Side-chain choices in a minibinder for a Legionella nucleoside triphosphate pyrophosphatase

How can a small protein cover exposed hydrocarbon without stranding the polar groups beside it? This site on a Legionella nucleoside triphosphate pyrophosphatase mixes leucine, isoleucine and valine with polar and charged residues, spread over helices, a loop and a strand. The binder is an 80-residue minibinder.

Target sequence: MSEFIKQEPLILASASQTRLKLLHSLGLHFEVIPSNCDEDSIKQSVKTDSPEDLRNMAALLAASKALEVSKRNPSHFVIAADQLCVIGNQYLDKPITHENAVNHLRLLSGKTHQQIAATCIAKNGAIVWQHQDIAILKMQTLSDKTIEHYLRMEKPYQSCGAYNYEGRAKWLFKDVEGSESTILGLPLLPLTQALIELQAISL

Starting binder: GRRAVDIDFPSAFKRELHVALVEVLLVAQGVKDHPEVEELSRDRRTGRVRARVSLVRRHARVFDEALEQFGEFPGVPVNL

Predicted complex (target, then binder):
């Protein structure tokens, strides 16, 4: 064999550059085929009243994306994920704009929040594995000056919570429980174990 | 045999989400069998869909628990 690992055909059903980089870090070869799911419609269709509701929403989003791509690509193992930044009983979407990012960081400032990472693998139009992991993050109290400076430097407008944990955002936290790959939205160790278990990867 | 329930969904979209969540909950409990979905009727004017969702009977308890977790659409048990 010419490779450390031997693999079946894989798809990453995500447009996220962060998840793409995480999956590449494992030495995997895969196609990138984003899902056609209407995520906003899914979010509007489910309860969001409790922490369990929010975990179920993340799991449903990951599963819906994996299934949609898997039905169009039945011979591949399809990896999809979803991530929610949760504080109290509310979740934060990607901020997109500077103004939203400021508001998100103000809300998180001096408080504890969670990053919920839901991962799903589908094959032949069926879910064959699902996983959730939660990281717990305690943010420092941030002045508006610090928030503006951070946002201008890092421009994390595509990241839930309005921070890129892989970069400068580590300076913003007092404490973190959980793996970095969970915070980044694709828990790598559980994923490697699942791929071996499913025989999508052989060592 | 199979454990089955008939459910009246407000749309095909809501049916798809409900079934996907049931699949997630079944997989979380280690169930490898997949639910079957049979469309019983569709009201073209309103978009409502009535469907039968079933699972192999040995997993009936886990199936019923999964259905109740998304209990917005109560099901009618079916004797098969």
């Amino acid at each position: 064999m010419s490779e450390f690992i031997k693999q079946e055909p894989l798809i990453l059903a995500s447009a996220s550059q962060t998840r793409l980089k995480l999956l590449h870090s494992l030495g995997l070869h895969f196609e990138v085929i984003p899902s056609n799911c209407d995520e906003d419609s899914i979010k509007q269709s489910v309860k969001t009243d409790s922490p369990e509701d929010l975990r179920n929403m993340a799991a449903l989003l990951a599963a819906s994306k994996a299934l949609e791509v898997s039905k169009r690509n039945p011979s591949h193992f399809v990896i999809a994920a979803d991530q929610l930044c949760v504080i109290g009983n509310q979740y934060l979407d990607k901020p997109i704009t500077h103004e939203n990012a400021v508001n998100h960081l103000r809300l998180l400032s001096g408080k504890t929040h969670q990053q919920i990472a839901a991962t799903c693998i589908a094959k032949n139009g069926a879910i064959v594995w699902q996983h959730q992991d939660i990281a717990i993050l305690k943010m420092q109290t941030l002045s508006d000056k610090t928030i503006e400076h951070y946002l201008r430097m890092e421009k994390p407008y595509q990241s839930c919570g309005a921070y890129n944990y892989e970069g400068r955002a580590k300076w913003l936290f007092k404490d973190v429980e959980g793996s970095e790959s969970t915070i980044l939205g694709l828990p790598l160790l559980p994923l490697t174990q699942a791929l071996i278990e499913l025989q999508a990867i052989s060592l | 045999g199979r454990r089955a329930v008939d459910i009246d969904f407000p749309s095909a979209f809501k049916r798809e989400l409900h079934v996907a969540l049931v699949e997630v909950l079944l997989v979380a409990q280690g169930v490898k069998d997949h639910p079957e979905v049979e469309e019983l009727s569709r009201d073209r004017r309103t978009g409502r869909v009535r469907a039968r969702v079933s699972l192999v009977r040995r997993h009936a308890r886990v199936f019923d628990e999964a259905l109740e977790q998304f209990g917005e659409f109560p099901g009618v048990p079916v004797n098969l």

Every structure and every effect on binding described here is a computational prediction, not a measurement. Each variant is made from and compared with the template, the best design so far.

Variant 1. Problem: True or false: p.Ala20Val strengthens binding to the target. Solution: False; predicted binding gets weaker. Ala20, in the binder's first helix, only grazes target Leu60, Leu67 and Ile127. With valine, the binder cannot be placed reliably. A branched side chain may crowd this spot or suit the helix less well.

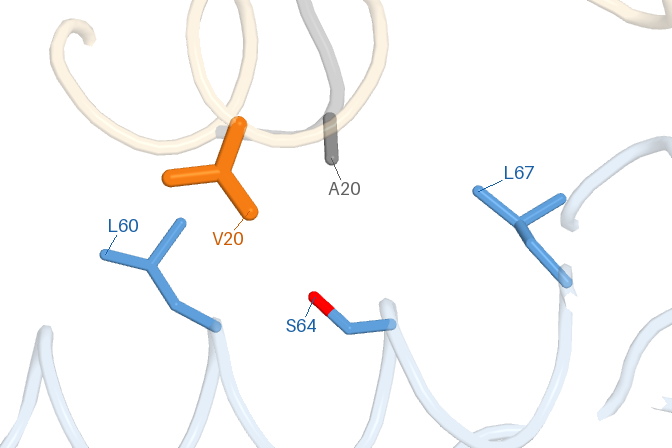
The mutation p.Ala20Val is shown with the old side chain gray, the new one orange, and target Leu60, Ser64 and Leu67 blue. These views use one predicted model apiece and draw its polar contacts as dashes; the text counts only contacts that most of the models share.

Variant 2. Problem: After p.Val24Ala, does the binder hold the target more or less avidly? Solution: Less avidly, the prediction suggests. Val24 in the binder's first helix rests against target Gln130, while the alanine variant has no dependable docking position. Removing two methyl groups probably costs useful packing.

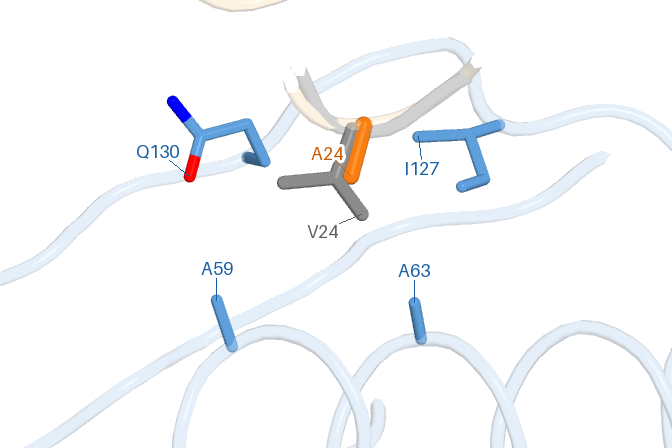
Target Ala59, Ala63, Ile127 and Gln130 appear with p.Val24Ala.

Variant 3. Problem: Does p.Val62Glu weaken the interaction? Solution: Yes, the computed interaction weakens. Val62, in the binder's second helix, has no consistent target contact, and the variant's placement is uncertain, so contacts do not explain the loss. The added charge might disturb the binder's own fold.

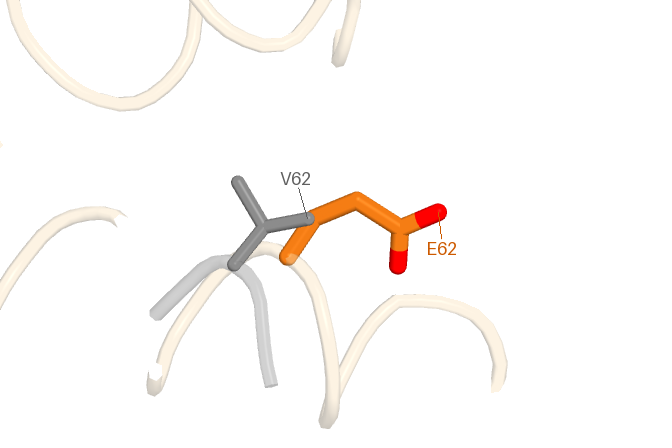
The site of p.Val62Glu has no target residue close enough to draw.

Variant 4. Problem: Were the binder to carry p.Leu17Phe, how would it fare against the template? Solution: It is predicted to fare worse. Leu17 in the binder's first helix nestles against target Ile42 and Leu60. Phenylalanine yields no trustworthy complex, suggesting that its larger, flat ring fits this aliphatic patch poorly despite being hydrophobic.

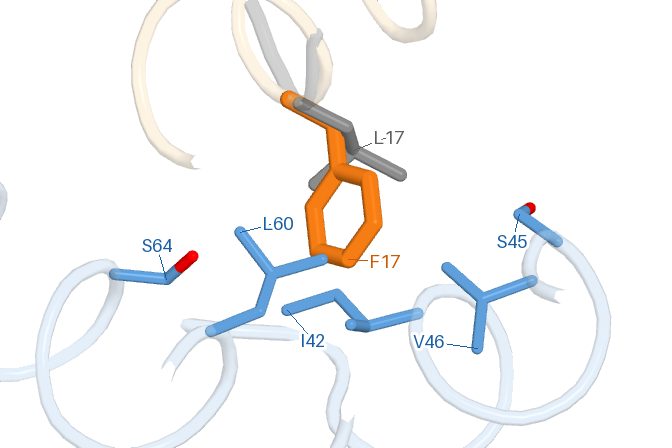
Target Ile42, Ser45, Val46, Leu60 and Ser64 are drawn with p.Leu17Phe.

Variant 5. Problem: True or false: p.Gln69Val strengthens binding. Solution: False; predicted binding is essentially unchanged. Gln69 in the binder's second helix hydrogen-bonds to target Glu52, whereas valine merely brushes target Asn56. The bond seems to add little, perhaps because water can replace it. The template keeps glutamine.

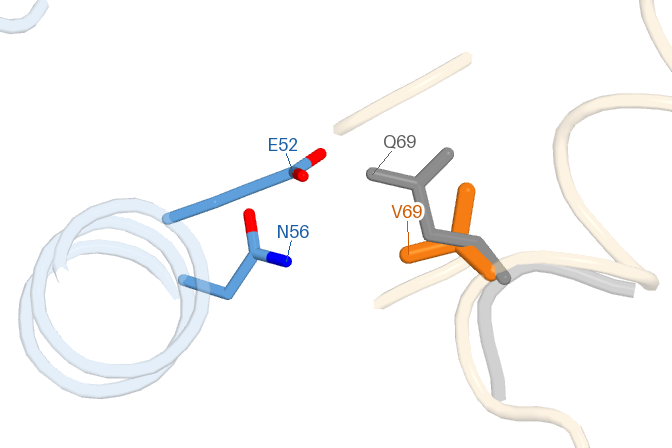
This view shows p.Gln69Val with target Glu52 and Asn56.

Variant 6. Problem: After p.Glu23Gln, does the binder hold the target more or less avidly? Solution: More avidly, as modelled. Glu23 in the binder's first helix only skims target Ala126 and Ile127. Glutamine lies against Ile127 and hydrogen-bonds to its backbone, while binder Leu21 gains contact with target Leu60. An amide can donate a hydrogen bond and is easier to bury than a carboxylate, which plausibly explains the gain. This variant becomes the template.

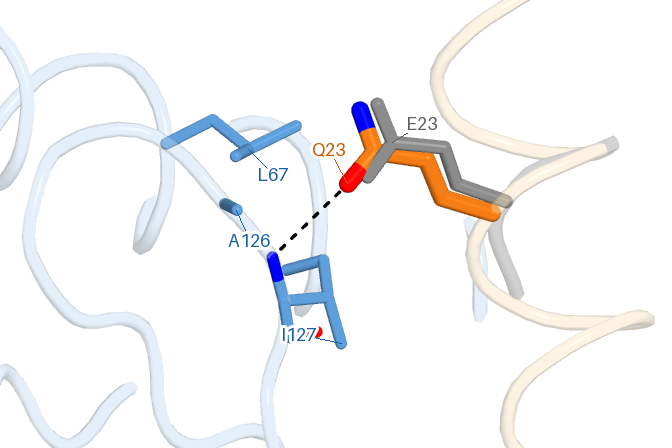
Target Leu67, Ala126 and Ile127 accompany p.Glu23Gln.

Variant 7. Problem: Does p.Ala28Val weaken the interaction? Solution: Yes, the predicted interaction weakens greatly. Ala28 in the binder's first helix sits just within reach of target Gln130, and valine leaves the binding arrangement unresolved. A light contact need not mean spare room, and branching here may push the helix away.

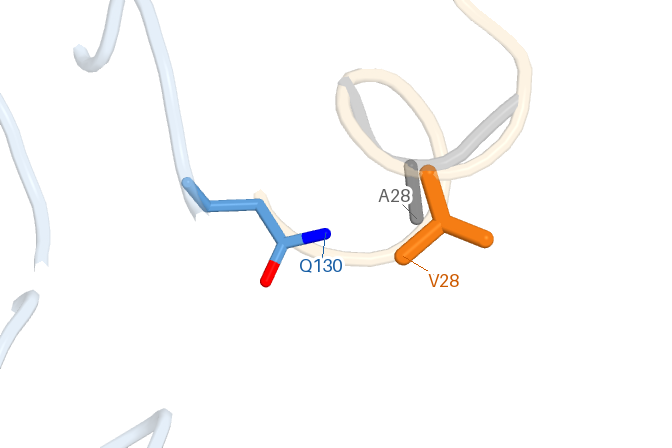
The mutation p.Ala28Val is drawn beside target Gln130.

Variant 8. Problem: Were the binder to carry p.Leu21Met, how would it compare with the template? Solution: It is expected to bind better. Leu21 in the binder's first helix meets target Leu60; methionine keeps that contact and also reaches target Asn56. Its longer, flexible side chain probably follows the target helix more closely. The mutation joins p.Glu23Gln in the template.

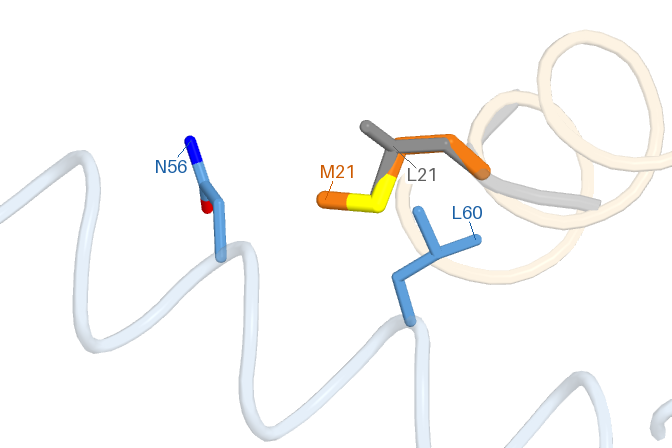
Target Asn56 and Leu60 appear with p.Leu21Met.

Variant 9. Problem: True or false: p.Phe13Ala strengthens binding. Solution: False; computed binding gets weaker. Phe13 in the binder's first helix leans on target Ser41 and Ile42, whereas alanine makes no lasting contact. Losing the ring likely uncovers hydrophobic surface on that isoleucine.

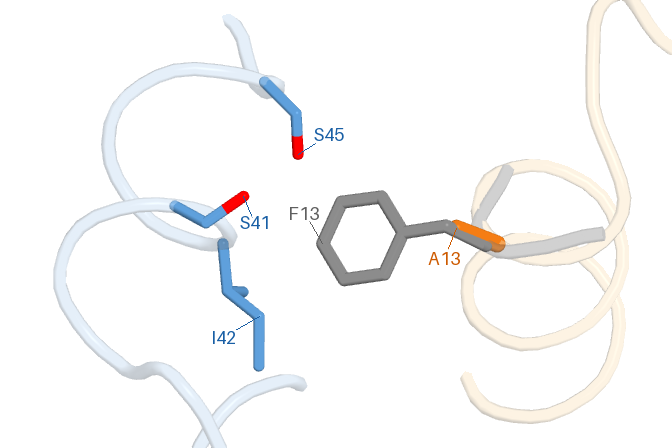
This view shows p.Phe13Ala with target Ser41, Ile42 and Ser45.

Variant 10. Problem: After p.Leu17Pro, does the binder hold the target more or less avidly? Solution: Far less avidly, by prediction. The leucine that meets target Ile42 and Leu60 is gone, and no reliable complex emerges. Proline lacks a backbone amide hydrogen and may also distort the binder's first helix. Together with the phenylalanine result, this suggests that leucine's shape matters.

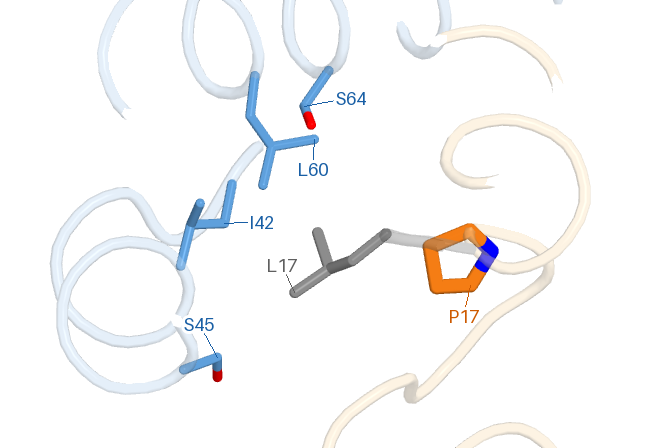
Target Ile42, Ser45, Leu60 and Ser64 are drawn with p.Leu17Pro.

Variant 11. Problem: Does p.Gln23Val weaken the interaction? Solution: Yes, the modelled interaction is much weaker. Binder Gln23 offers target Ile127 both packing and a hydrogen bond to its backbone; with valine, the docking is uncertain. Like charged glutamate, valine has no side-chain donor, which supports the inference that the amide matters.

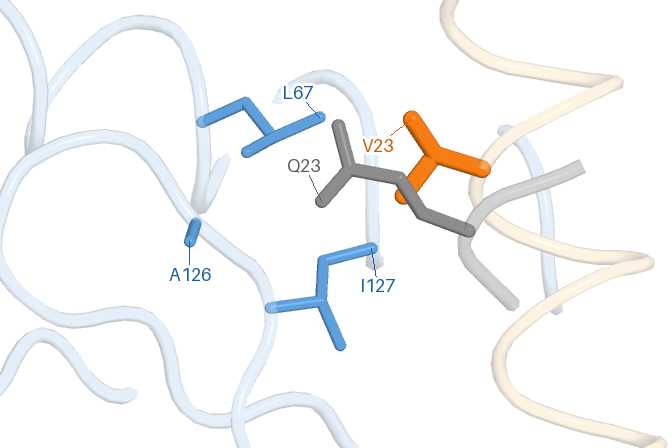
Target Leu67, Ala126 and Ile127 accompany p.Gln23Val.

Variant 12. Problem: Were the binder to carry p.Glu72Asn, how would it fare? Solution: It is predicted to be on par with the template. Glu72 in the binder's second helix has no regular target partner, while asparagine rests on target Lys47. Binder Phe73 gains contact with target Val46, but binder Lys14 loses its hydrogen bond to the backbone of target Ser45. These changes may cancel, and the mutation is not kept.

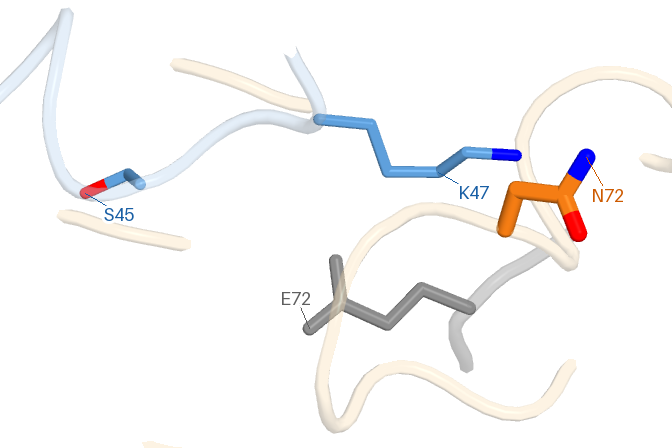
The mutation p.Glu72Asn is shown with target Ser45 and Lys47.

Variant 13. Problem: True or false: p.Val24Ala strengthens binding in the present template. Solution: False; predicted binding falls sharply. Trimming the valine that meets target Gln130 again leaves the binder without a convincing placement. Binder Met21 and Gln23 apparently cannot make up for that packing.

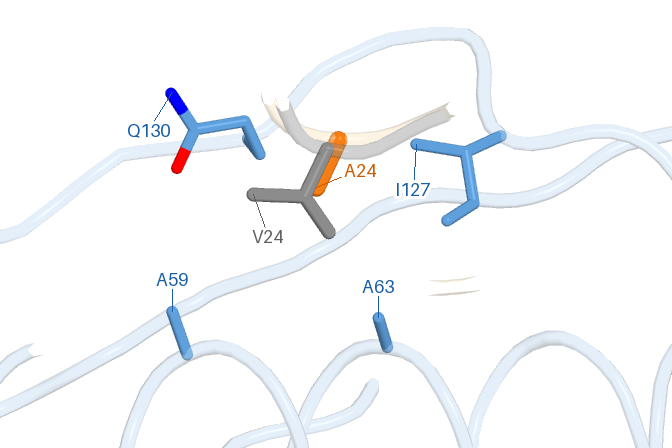
This view shows p.Val24Ala with target Ala59, Ala63, Ile127 and Gln130.

Variant 14. Problem: After p.Ser41Ala, does the binder hold the target more or less avidly? Solution: Apparently neither; computed binding looks unchanged. Neither side chain at this position in the binder's second strand consistently engages the target, so the hydroxyl seems dispensable. The template retains serine.

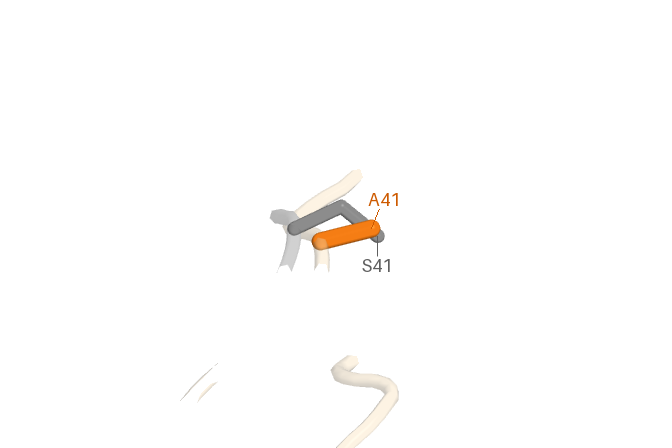
No target residue lies near enough to be drawn with p.Ser41Ala.

Variant 15. Problem: Does p.Val27Phe weaken the interaction? Solution: Yes, it is predicted to. Val27 in the binder's first helix sits against target Ile127, Trp129 and Gln130, and phenylalanine adds target Val128. Binder Glu16 gains a salt bridge to target Lys71, and binder Gln23 reaches target Leu67. However, binder Val24 trades its packing against target Gln130 for a hydrogen bond from its own backbone, and binder Lys14 loses its bond to target Ser45. The ring may shift the helix at a cost the new contacts cannot repay.

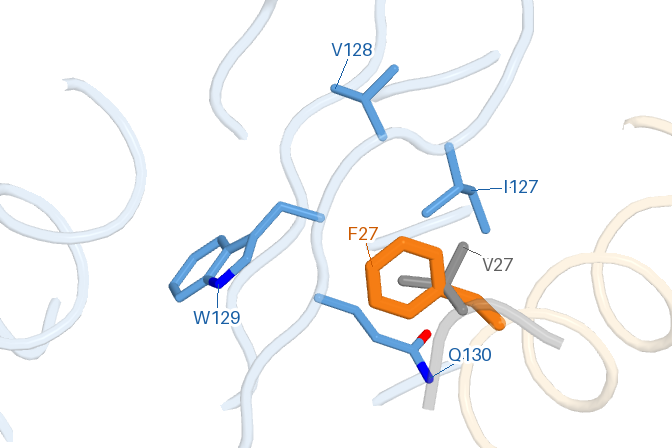
Target Ile127, Val128, Trp129 and Gln130 appear with p.Val27Phe.

Variant 16. Problem: Were the binder to carry p.Pro74Leu, how would it compare with the template? Solution: It is expected to bind far better. Pro74 in the binder's second helix makes no sustained target contact, whereas leucine settles against target Ser45 and Val46. Binder Phe73 now meets Val46 too and forms a backbone-to-backbone hydrogen bond with target Lys47, while binder Ala28 closes onto target Gln130. Leucine probably both adds hydrophobic surface and frees the backbone from proline's constraint. The mutation is kept.

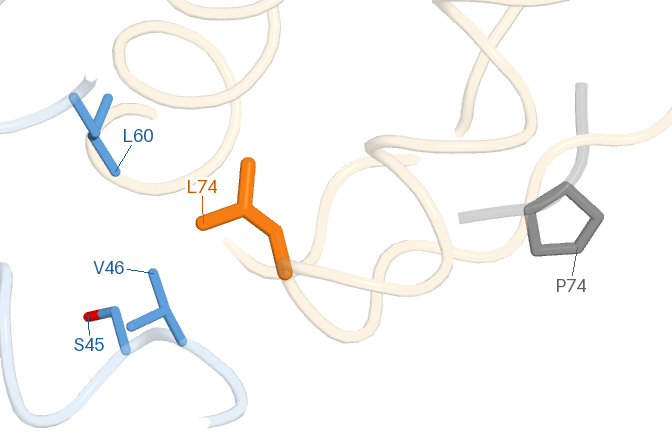
Target Ser45, Val46 and Leu60 are drawn with p.Pro74Leu.

The best design overall carries p.Leu21Met+p.Glu23Gln+p.Pro74Leu. It has a confidently modelled interface and is predicted to bind far better than the starting binder.

Final binder: GRRAVDIDFPSAFKRELHVAMVQVLLVAQGVKDHPEVEELSRDRRTGRVRARVSLVRRHARVFDEALEQFGEFLGVPVNL

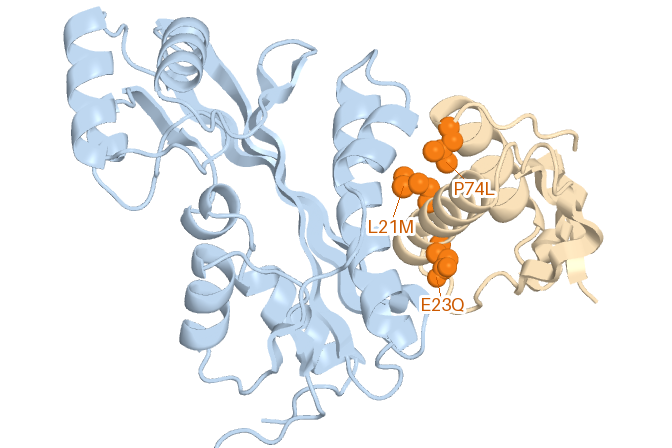
The final complex is shown with the target pale blue, the binder pale orange, and side chains that differ from the start as orange spheres.

Against this target, the predictions favor a first helix with closely fitted hydrophobic side chains: aromatic Phe13 and aliphatic Leu17 at target Ile42, flexible Met21 across target Asn56, Ala59 and Leu60, and compact Val24 and Val27 along the target strand. They favor hydrogen bonds to the target backbone, from binder Gln23 to Ile127 and, less certainly, from binder Lys14 to Ser45. In the binder's second helix, they favor hydrophobic Phe73 and Leu74 against the target loop at Val46.

The binder changes they disfavor are valine in place of Ala20, Gln23 or Ala28, phenylalanine at 17 or 27, trimming Phe13 or Val24 to alanine, proline at 17 or 74, and glutamate at 62.